Mutational analysis of a minibinder against a bacterial cupin domain-containing protein

The target is a bacterial cupin domain-containing protein.

Target sequence: MDASTTATIRVGAISIDFLVDVDDSGGSVTVFECLVPADAKVPAPHSHDAFEETIYGLEGVCTWTIDGDPVDLGPGDSLCIRRGQVHGFQNRGRVDAKFLAIATPGVFGPAYFQDMGRVLAAAAGGPPDLAAVGEVMRRHGLTPAPPPAT

Starting binder sequence: LTPAERQYIKNEIQSLEFLKDVVKIKHRERKDAGELTPEMNKKAESAMAQLRQQIREKEAMLQ

Backbone model:
Amino acid sequence: MDASTTATIRVGAISIDFLVDVDDSGGSVTVFECLVPADAKVPAPHSHDAFEETIYGLEGVCTWTIDGDPVDLGPGDSLCIRRGQVHGFQNRGRVDAKFLAIATPGVFGPAYFQDMGRVLAAAAGGPPDLAAVGEVMRRHGLTPAPPPAT
Amino acid sequence: LTPAERQYIKNEIQSLEFLKDVVKIKHRERKDAGELTPEMNKKAESAMAQLRQQIREKEAMLQ
């Protein structure tokens, strides 16, 4: 039995490596590593419709925001993002940060990043399309942070 | 603007900056691989200009 050889997915400067895909776990969990270089631009905050995400710090420090509350995640630190919580992250430091992400149940996997990659590639030489980004997110159970009430 | 309205505009700017970074990195990768054409350069320049303009418009809303 060989270890996982899933190819690295790149979205901008961010690298994602799935270690456990949906089929590997029979649908119960997916697991991936995320590398966030220093100075990386990252997506805007969102929430998850149907899964929890547990984050475990591996290298460097990412600053996470969960429902507006910041928390730094360094090596050995953990946090759990419950469905419905609006969250984001960024690397404010000078070295690369890496974390492990665990999605339960395993309804979130590589297909999201592959779909996002296609939308971003289509926009590379043309007008930017935030609506298409939002559509991919919603298709995979990610809800962009809502506009404010008036 | 309310604090929530300001944050929503900031989130939109964050998304546009991310898209700009995607365009920039893809273009650099093609340059390093020796794969750039004049057409690719024109498309990248146009995409960057449009993204910068959208960012400026949203930043003006925060004034």

All structures of the complex are predicted, and effects on binding are computed from their interfaces rather than measured.

(1) The first design carries Gln14Ala in helix 1 of the binder. Gln14 hydrogen-bonds to the backbone of target Pro43 and lies against target Pro43 and Ala44. Predicted binding is reduced relative to the starting design, which remains the running best. The variant cannot be placed reliably on the target. An alanine side chain is short and cannot form a hydrogen bond, so the mutation probably removes an anchor.

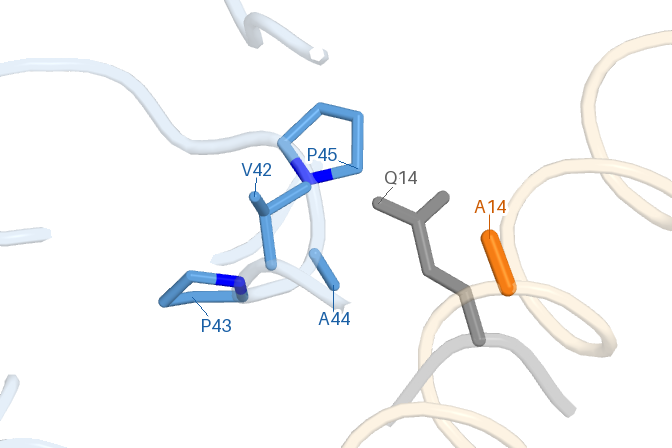
Gln14Ala, with the old side chain in gray, the new one in orange and target Val42, Pro43, Ala44 and Pro45 in blue. Each close-up shows one of several predicted models, with close polar atoms joined by dashes; the text goes by what most predictions agree on, which may be fewer bonds.

(2) Glu5His alters a residue near the binder's N terminus that rests on target Pro148. Predicted binding is unchanged, and the mutation is not kept. His5 meets the same proline, while binder Val22 loses contact with target Gly12. The interaction at position 5 apparently does not need a negative charge.

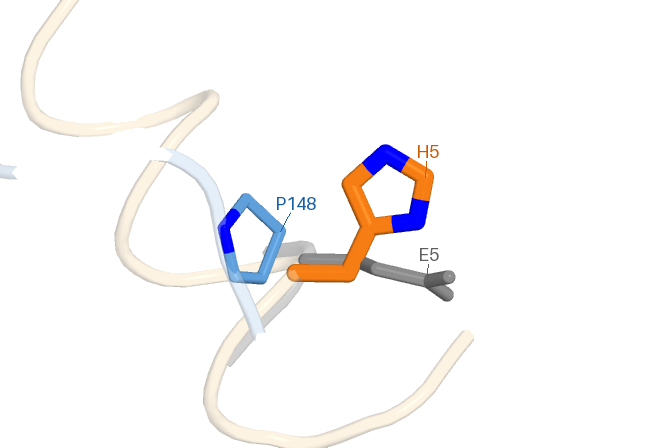
Glu5His beside target Pro148.

(3) Phe18Glu replaces a binder ring that sits against target Val11, Lys41, Val42 and Pro43. The predicted effect is strongly negative, and Phe18 stays. No dependable binding arrangement emerges. Although glutamate could in principle pair with the lysine, this patch is largely nonpolar, and covering it with a carboxylate probably sacrifices packing while stripping water from a charge.

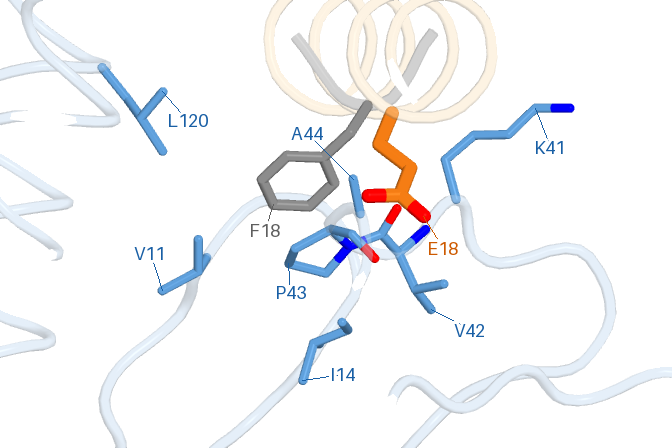
Phe18Glu, superimposed on the earlier design's pose, with target Val11, Lys41, Val42 and Pro43.

(4) Asn11Thr + Glu17Phe changes two helix 1 residues. Binder Asn11 contacts target Pro45, whereas binder Glu17 only grazes target Lys41. The pair is predicted to destabilize the complex severely and is dropped. The binder's position becomes uncertain. Threonine's β-branch suits helices poorly, and the phenylalanine may be left exposed, but the two effects cannot be separated.

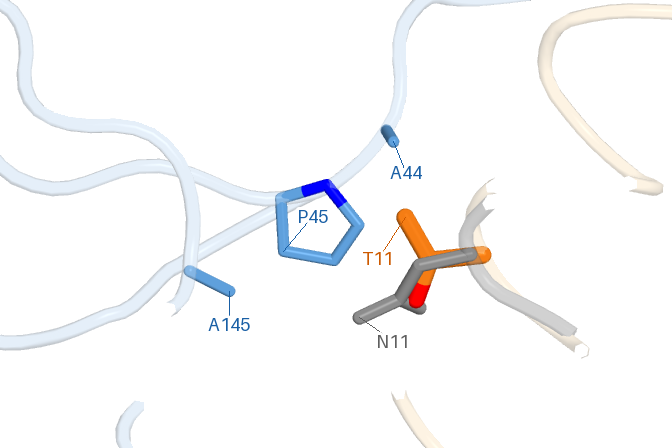
Asn11Thr, overlaid on the earlier design's pose, near target Ala44, Pro45 and Ala145.

(5) In Tyr8Thr + Glu17Leu, the binder residues replaced are a tyrosine lying along target Pro146, Pro147 and Pro148 and the glutamate near target Lys41. This design is inferior by the score, so neither mutation is retained. Its contacts cannot be assigned with confidence. Threonine probably covers less of the prolines than a ring does, although a hydrophobic residue at position 17 may also contribute, as in design 4.

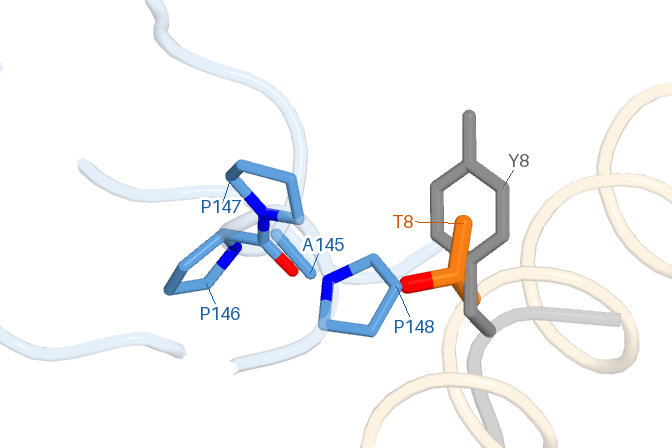
Tyr8Thr alongside target Ala145, Pro146, Pro147 and Pro148.

(6) Val23Leu enlarges a binder residue that has no consistent contact with the target. The predicted effect is neutral, and Val23 remains. Leu23 just reaches target Gly126, presumably burying too little surface to matter.

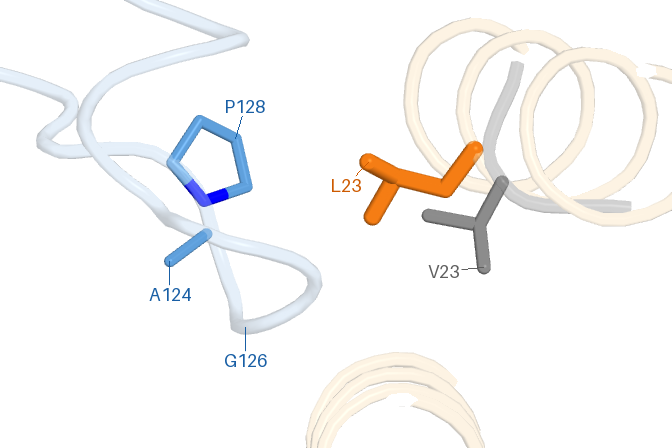
Val23Leu with target Ala124, Gly126 and Pro128.

(7) Asn11Asp + Asp21Ser alters the binder residues that touch target Pro45 and Lys41, respectively. The design is level with the running best by the score and is set aside. Both new residues keep their predecessors' partners. Unless the effects cancel, position 11 accepts a charged residue shaped like asparagine, and position 21 does not need to be acidic.

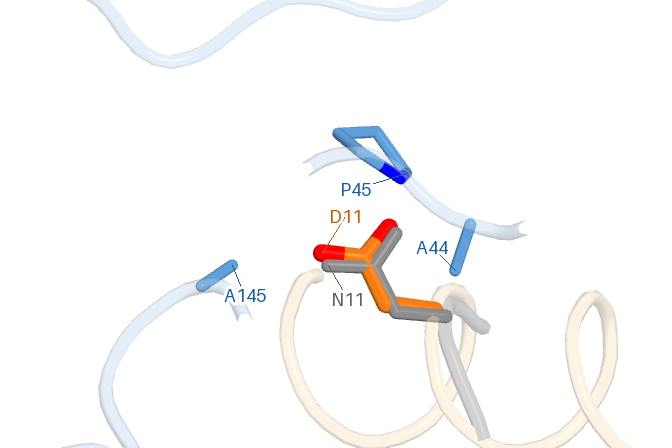
Asn11Asp next to target Ala44, Pro45 and Ala145.

(8) Ala47Val lies in binder helix 2, where the alanine makes marginal contact with target Gly125 and Gly126. The mutation is expected neither to help nor to hurt and is not adopted. Val47 brushes target Ala123 and Gly126, so the added bulk seems only to exchange one glancing contact for another.

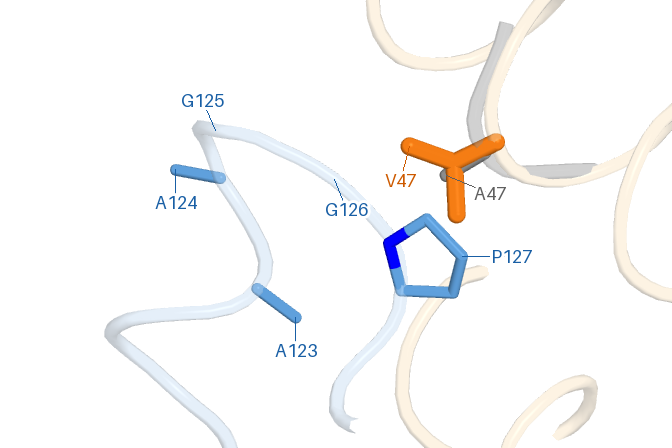
Ala47Val and the target segment from Ala123 to Pro127.

(9) Asp21Glu + Lys24Arg preserves the charge at both binder positions. Asp21 leans on target Lys41, and Lys24 has no stable partner on the target. Predicted binding is unchanged, leaving the starting design as the running best. Glu21 keeps the contact and adds a hydrogen bond to the backbone of target Lys41, while Arg24 remains unengaged. The new bond may be offset by the cost of ordering a longer side chain.

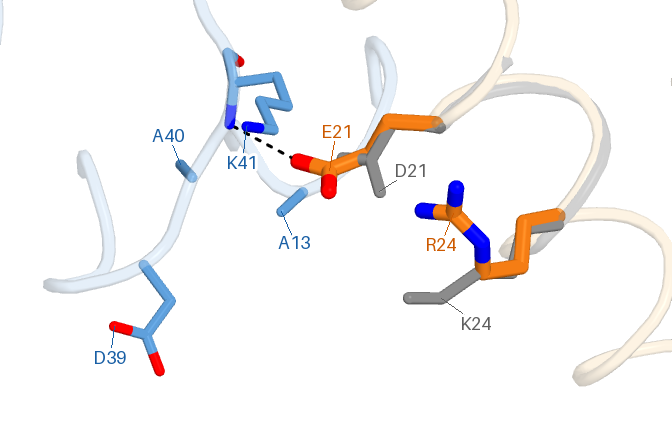
Asp21Glu + Lys24Arg with target Ala13, Asp39, Ala40 and Lys41.

(10) Tyr8Phe removes the hydroxyl from the binder ring that covers target Pro146, Pro147 and Pro148. The predicted stability of the complex is about the same, and Tyr8 is retained. Phe8 covers the same prolines, which suggests that the ring supplies the interaction. Aromatic faces commonly stack well against proline.

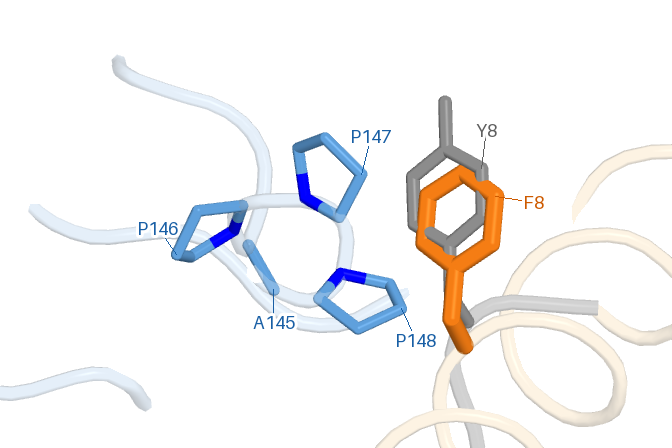
Tyr8Phe beside target Pro146, Pro147 and Pro148.

(11) Gln14Met + Phe18Arg replaces the binder's hydrogen-bond donor to target Pro43 and its ring on target Val11, Lys41, Val42 and Pro43. Predicted binding is greatly reduced, and both mutations are discarded. The variant has no well-defined placement. Methionine cannot donate the bond, and arginine brings a charge to a mostly nonpolar patch beside a lysine. Either could be responsible, in keeping with designs 1 and 3.

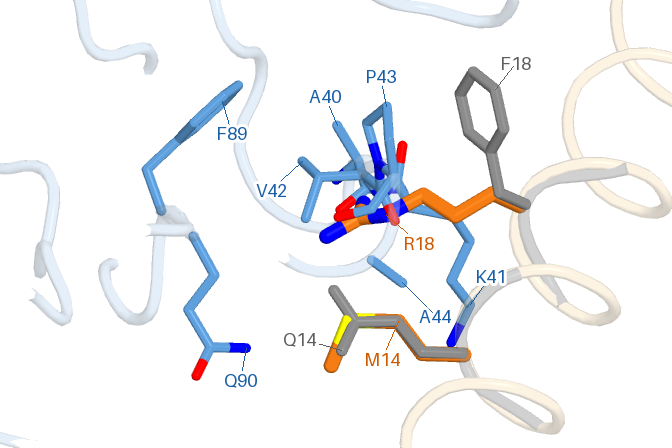
Gln14Met + Phe18Arg, superimposed on the earlier design's pose, with target Lys41, Val42, Pro43 and Ala44.

(12) Leu51Tyr changes a helix 2 residue of the binder that only skims target Pro128. Predicted binding is improved, and this design becomes the running best. Tyr51 rests against target Pro127 and hydrogen-bonds to the backbone of target Pro128. The longer side chain probably spans a gap to this loop, presenting a ring to one proline and a hydroxyl to the neighboring main chain.

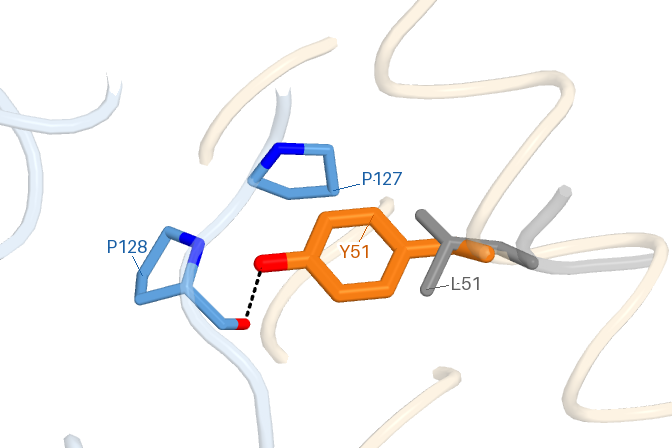
Leu51Tyr with target Pro127 and Pro128.

(13) Glu12Ser + Phe18Glu is made on the Tyr51 background, where binder Glu12 contacts target Leu130 and binder Phe18 still covers target Val11, Lys41, Val42 and Pro43. The combination is expected to hurt binding substantially and is not carried forward. The modelled complex is too uncertain to show new contacts. Phe18Glu alone causes a large loss in design 3 and could account for this one, leaving the effect of Ser12 unknown.

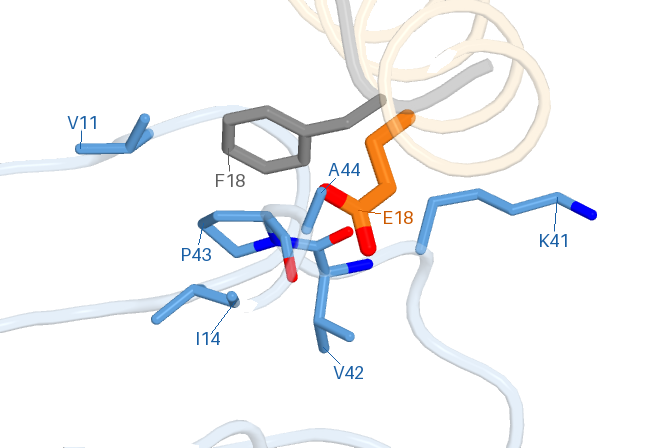
Phe18Glu, overlaid on the earlier design's pose, among target Val11, Ile14, Val42 and Pro43.

(14) Ser15Gln lengthens a binder residue that scarcely reaches target Ala44 and Leu130. The mutation is predicted to stabilize the complex and joins Tyr51 in the running best. Gln15 fits against both target residues and hydrogen-bonds to the Ala44 backbone, probably filling space that serine leaves open. The gain comes even though binder Ala47 loses contact with target Pro127 and binder Tyr51 loses its hydrogen bond to target Pro128.

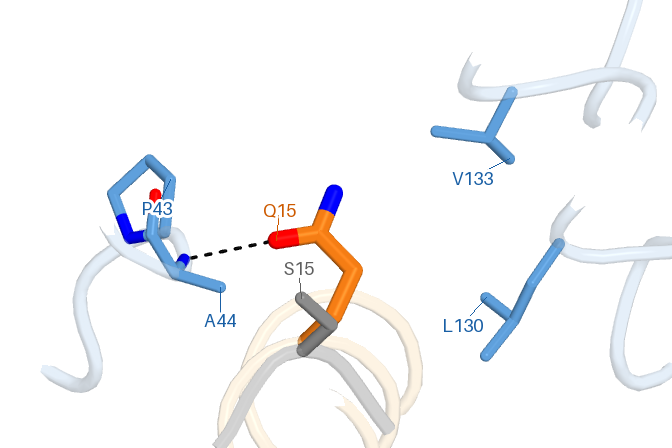
Ser15Gln with target Pro43, Ala44, Leu130 and Val133.

(15) Gln15Asn shortens by one methylene the binder side chain that bonds to target Ala44 and contacts both Ala44 and Leu130. The predicted effect is negative, so Gln15 stays. Asn15 keeps the bond and packing at Ala44 but no longer reaches Leu130. Binder Glu12, Leu19 and Val22 also lose contact with target Leu130, Leu120 and Val11, respectively. The hydrogen bond alone thus appears insufficient, and glutamine's length may let it form without disturbing the surrounding fit.

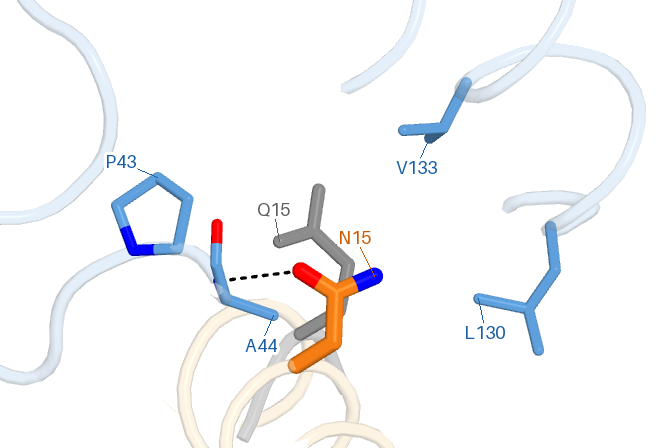
Gln15Asn near target Ala44, Leu130 and Val133.

(16) Gln50Leu puts a hydrophobic residue at a binder position that lies against target Pro127. Predicted binding is essentially unchanged, and Gln50 is kept. Leu50 touches the proline only lightly, and binder Glu12, Gln15 and Leu16 all lose their packing with target Leu130. The contacts do not explain the neutral outcome, which cautions against attributing the result of design 15 to Leu130 alone.

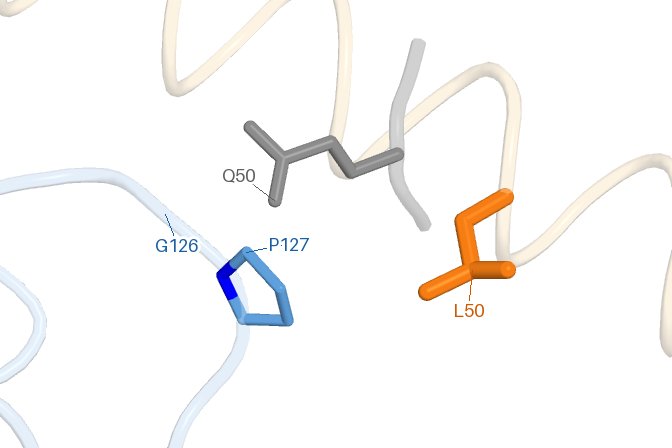
Gln50Leu beside target Gly126 and Pro127.

(17) Gln14Tyr substitutes a ring for the binder amide that bonds to the target Pro43 backbone and contacts target Pro43 and Ala44. By the score, the design is inferior to the running best, which stands. Tyr14 gives up those interactions and hydrogen-bonds to target Gln90. Binder Ala47 regains target Pro127, binder Tyr51 trades packing against target Pro128 for a backbone hydrogen bond, and binder Leu19 loses target Leu120. Together with design 1, this suggests that glutamine's fit at Pro43 is hard to replace.

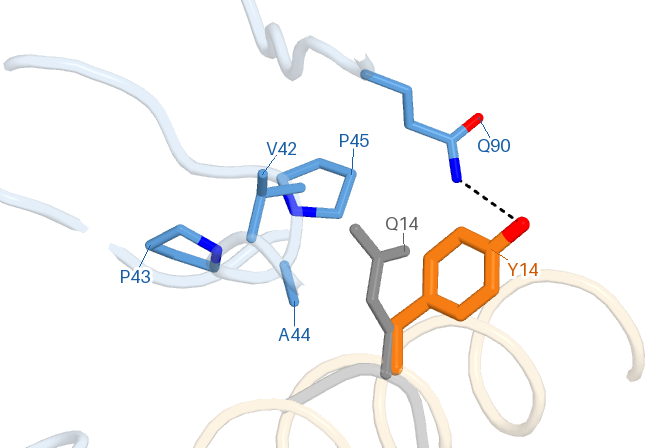
Gln14Tyr with target Pro43, Ala44 and Gln90.

(18) Glu12Gln + Phe18Trp changes the binder glutamate on target Leu130 and the ring on target Val11, Lys41, Val42 and Pro43. Predicted binding is improved, and both mutations enter the running best. Gln12 still meets Leu130, and Trp18 covers Val11, Val42 and Pro43 but not Lys41. Binder Ala4 and Ala47 gain contact with target Pro148 and Pro127, respectively, while binder Tyr51 exchanges packing against target Pro128 for a bond to its backbone. The larger indole may fill the nonpolar patch better, and a neutral amide may suit a neighboring leucine, but neither mutation is tested alone.

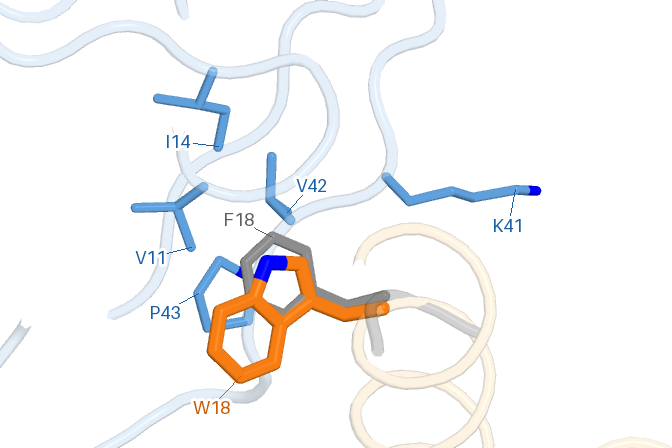
Phe18Trp among target Val11, Ile14, Lys41, Val42 and Pro43.

The best design overall is design 18, which carries Glu12Gln + Ser15Gln + Phe18Trp + Leu51Tyr. It is far superior to the starting design by the score, and its interface is predicted with confidence.

Final binder sequence: LTPAERQYIKNQIQQLEWLKDVVKIKHRERKDAGELTPEMNKKAESAMAQYRQQIREKEAMLQ

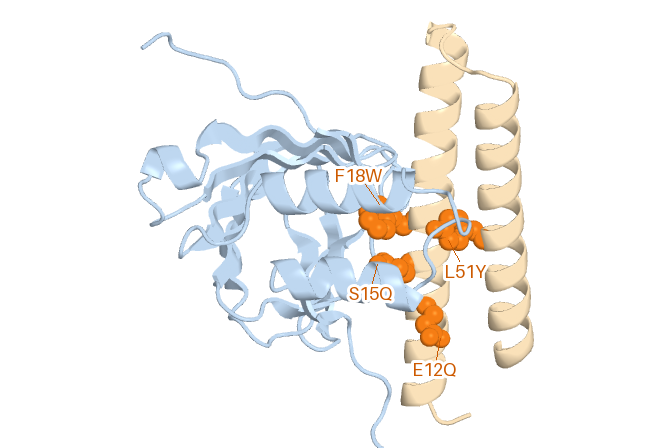
The whole final complex, with the target in pale blue, the binder in pale orange and the side chains that differ from the start as orange spheres.

For this target, the predictions favor aromatic rings against its proline-rich loops and long amides that reach its backbone. On binder helix 1, position 18 calls for a large aromatic residue over target Val11, Val42 and Pro43, with tryptophan ranking best when accompanied by Gln12. Glutamine is preferred at binder positions 14 and 15, where it bonds to the backbone of target Pro43 and Ala44, respectively. Position 8 accepts tyrosine or phenylalanine along target Pro146 to Pro148. On helix 2, position 51 favors tyrosine against target Pro127 and Pro128.

The predictions weigh most clearly against charge at binder position 18, and also against alanine or tyrosine at 14 and shorter side chains at 15. Threonine at 8 or 11 and hydrophobic residues at 17 are suspect, although they appear only in double mutants. The substitutions tried at binder positions 5, 21, 23, 24, 47 and 50 are tolerated but bring no predicted gain.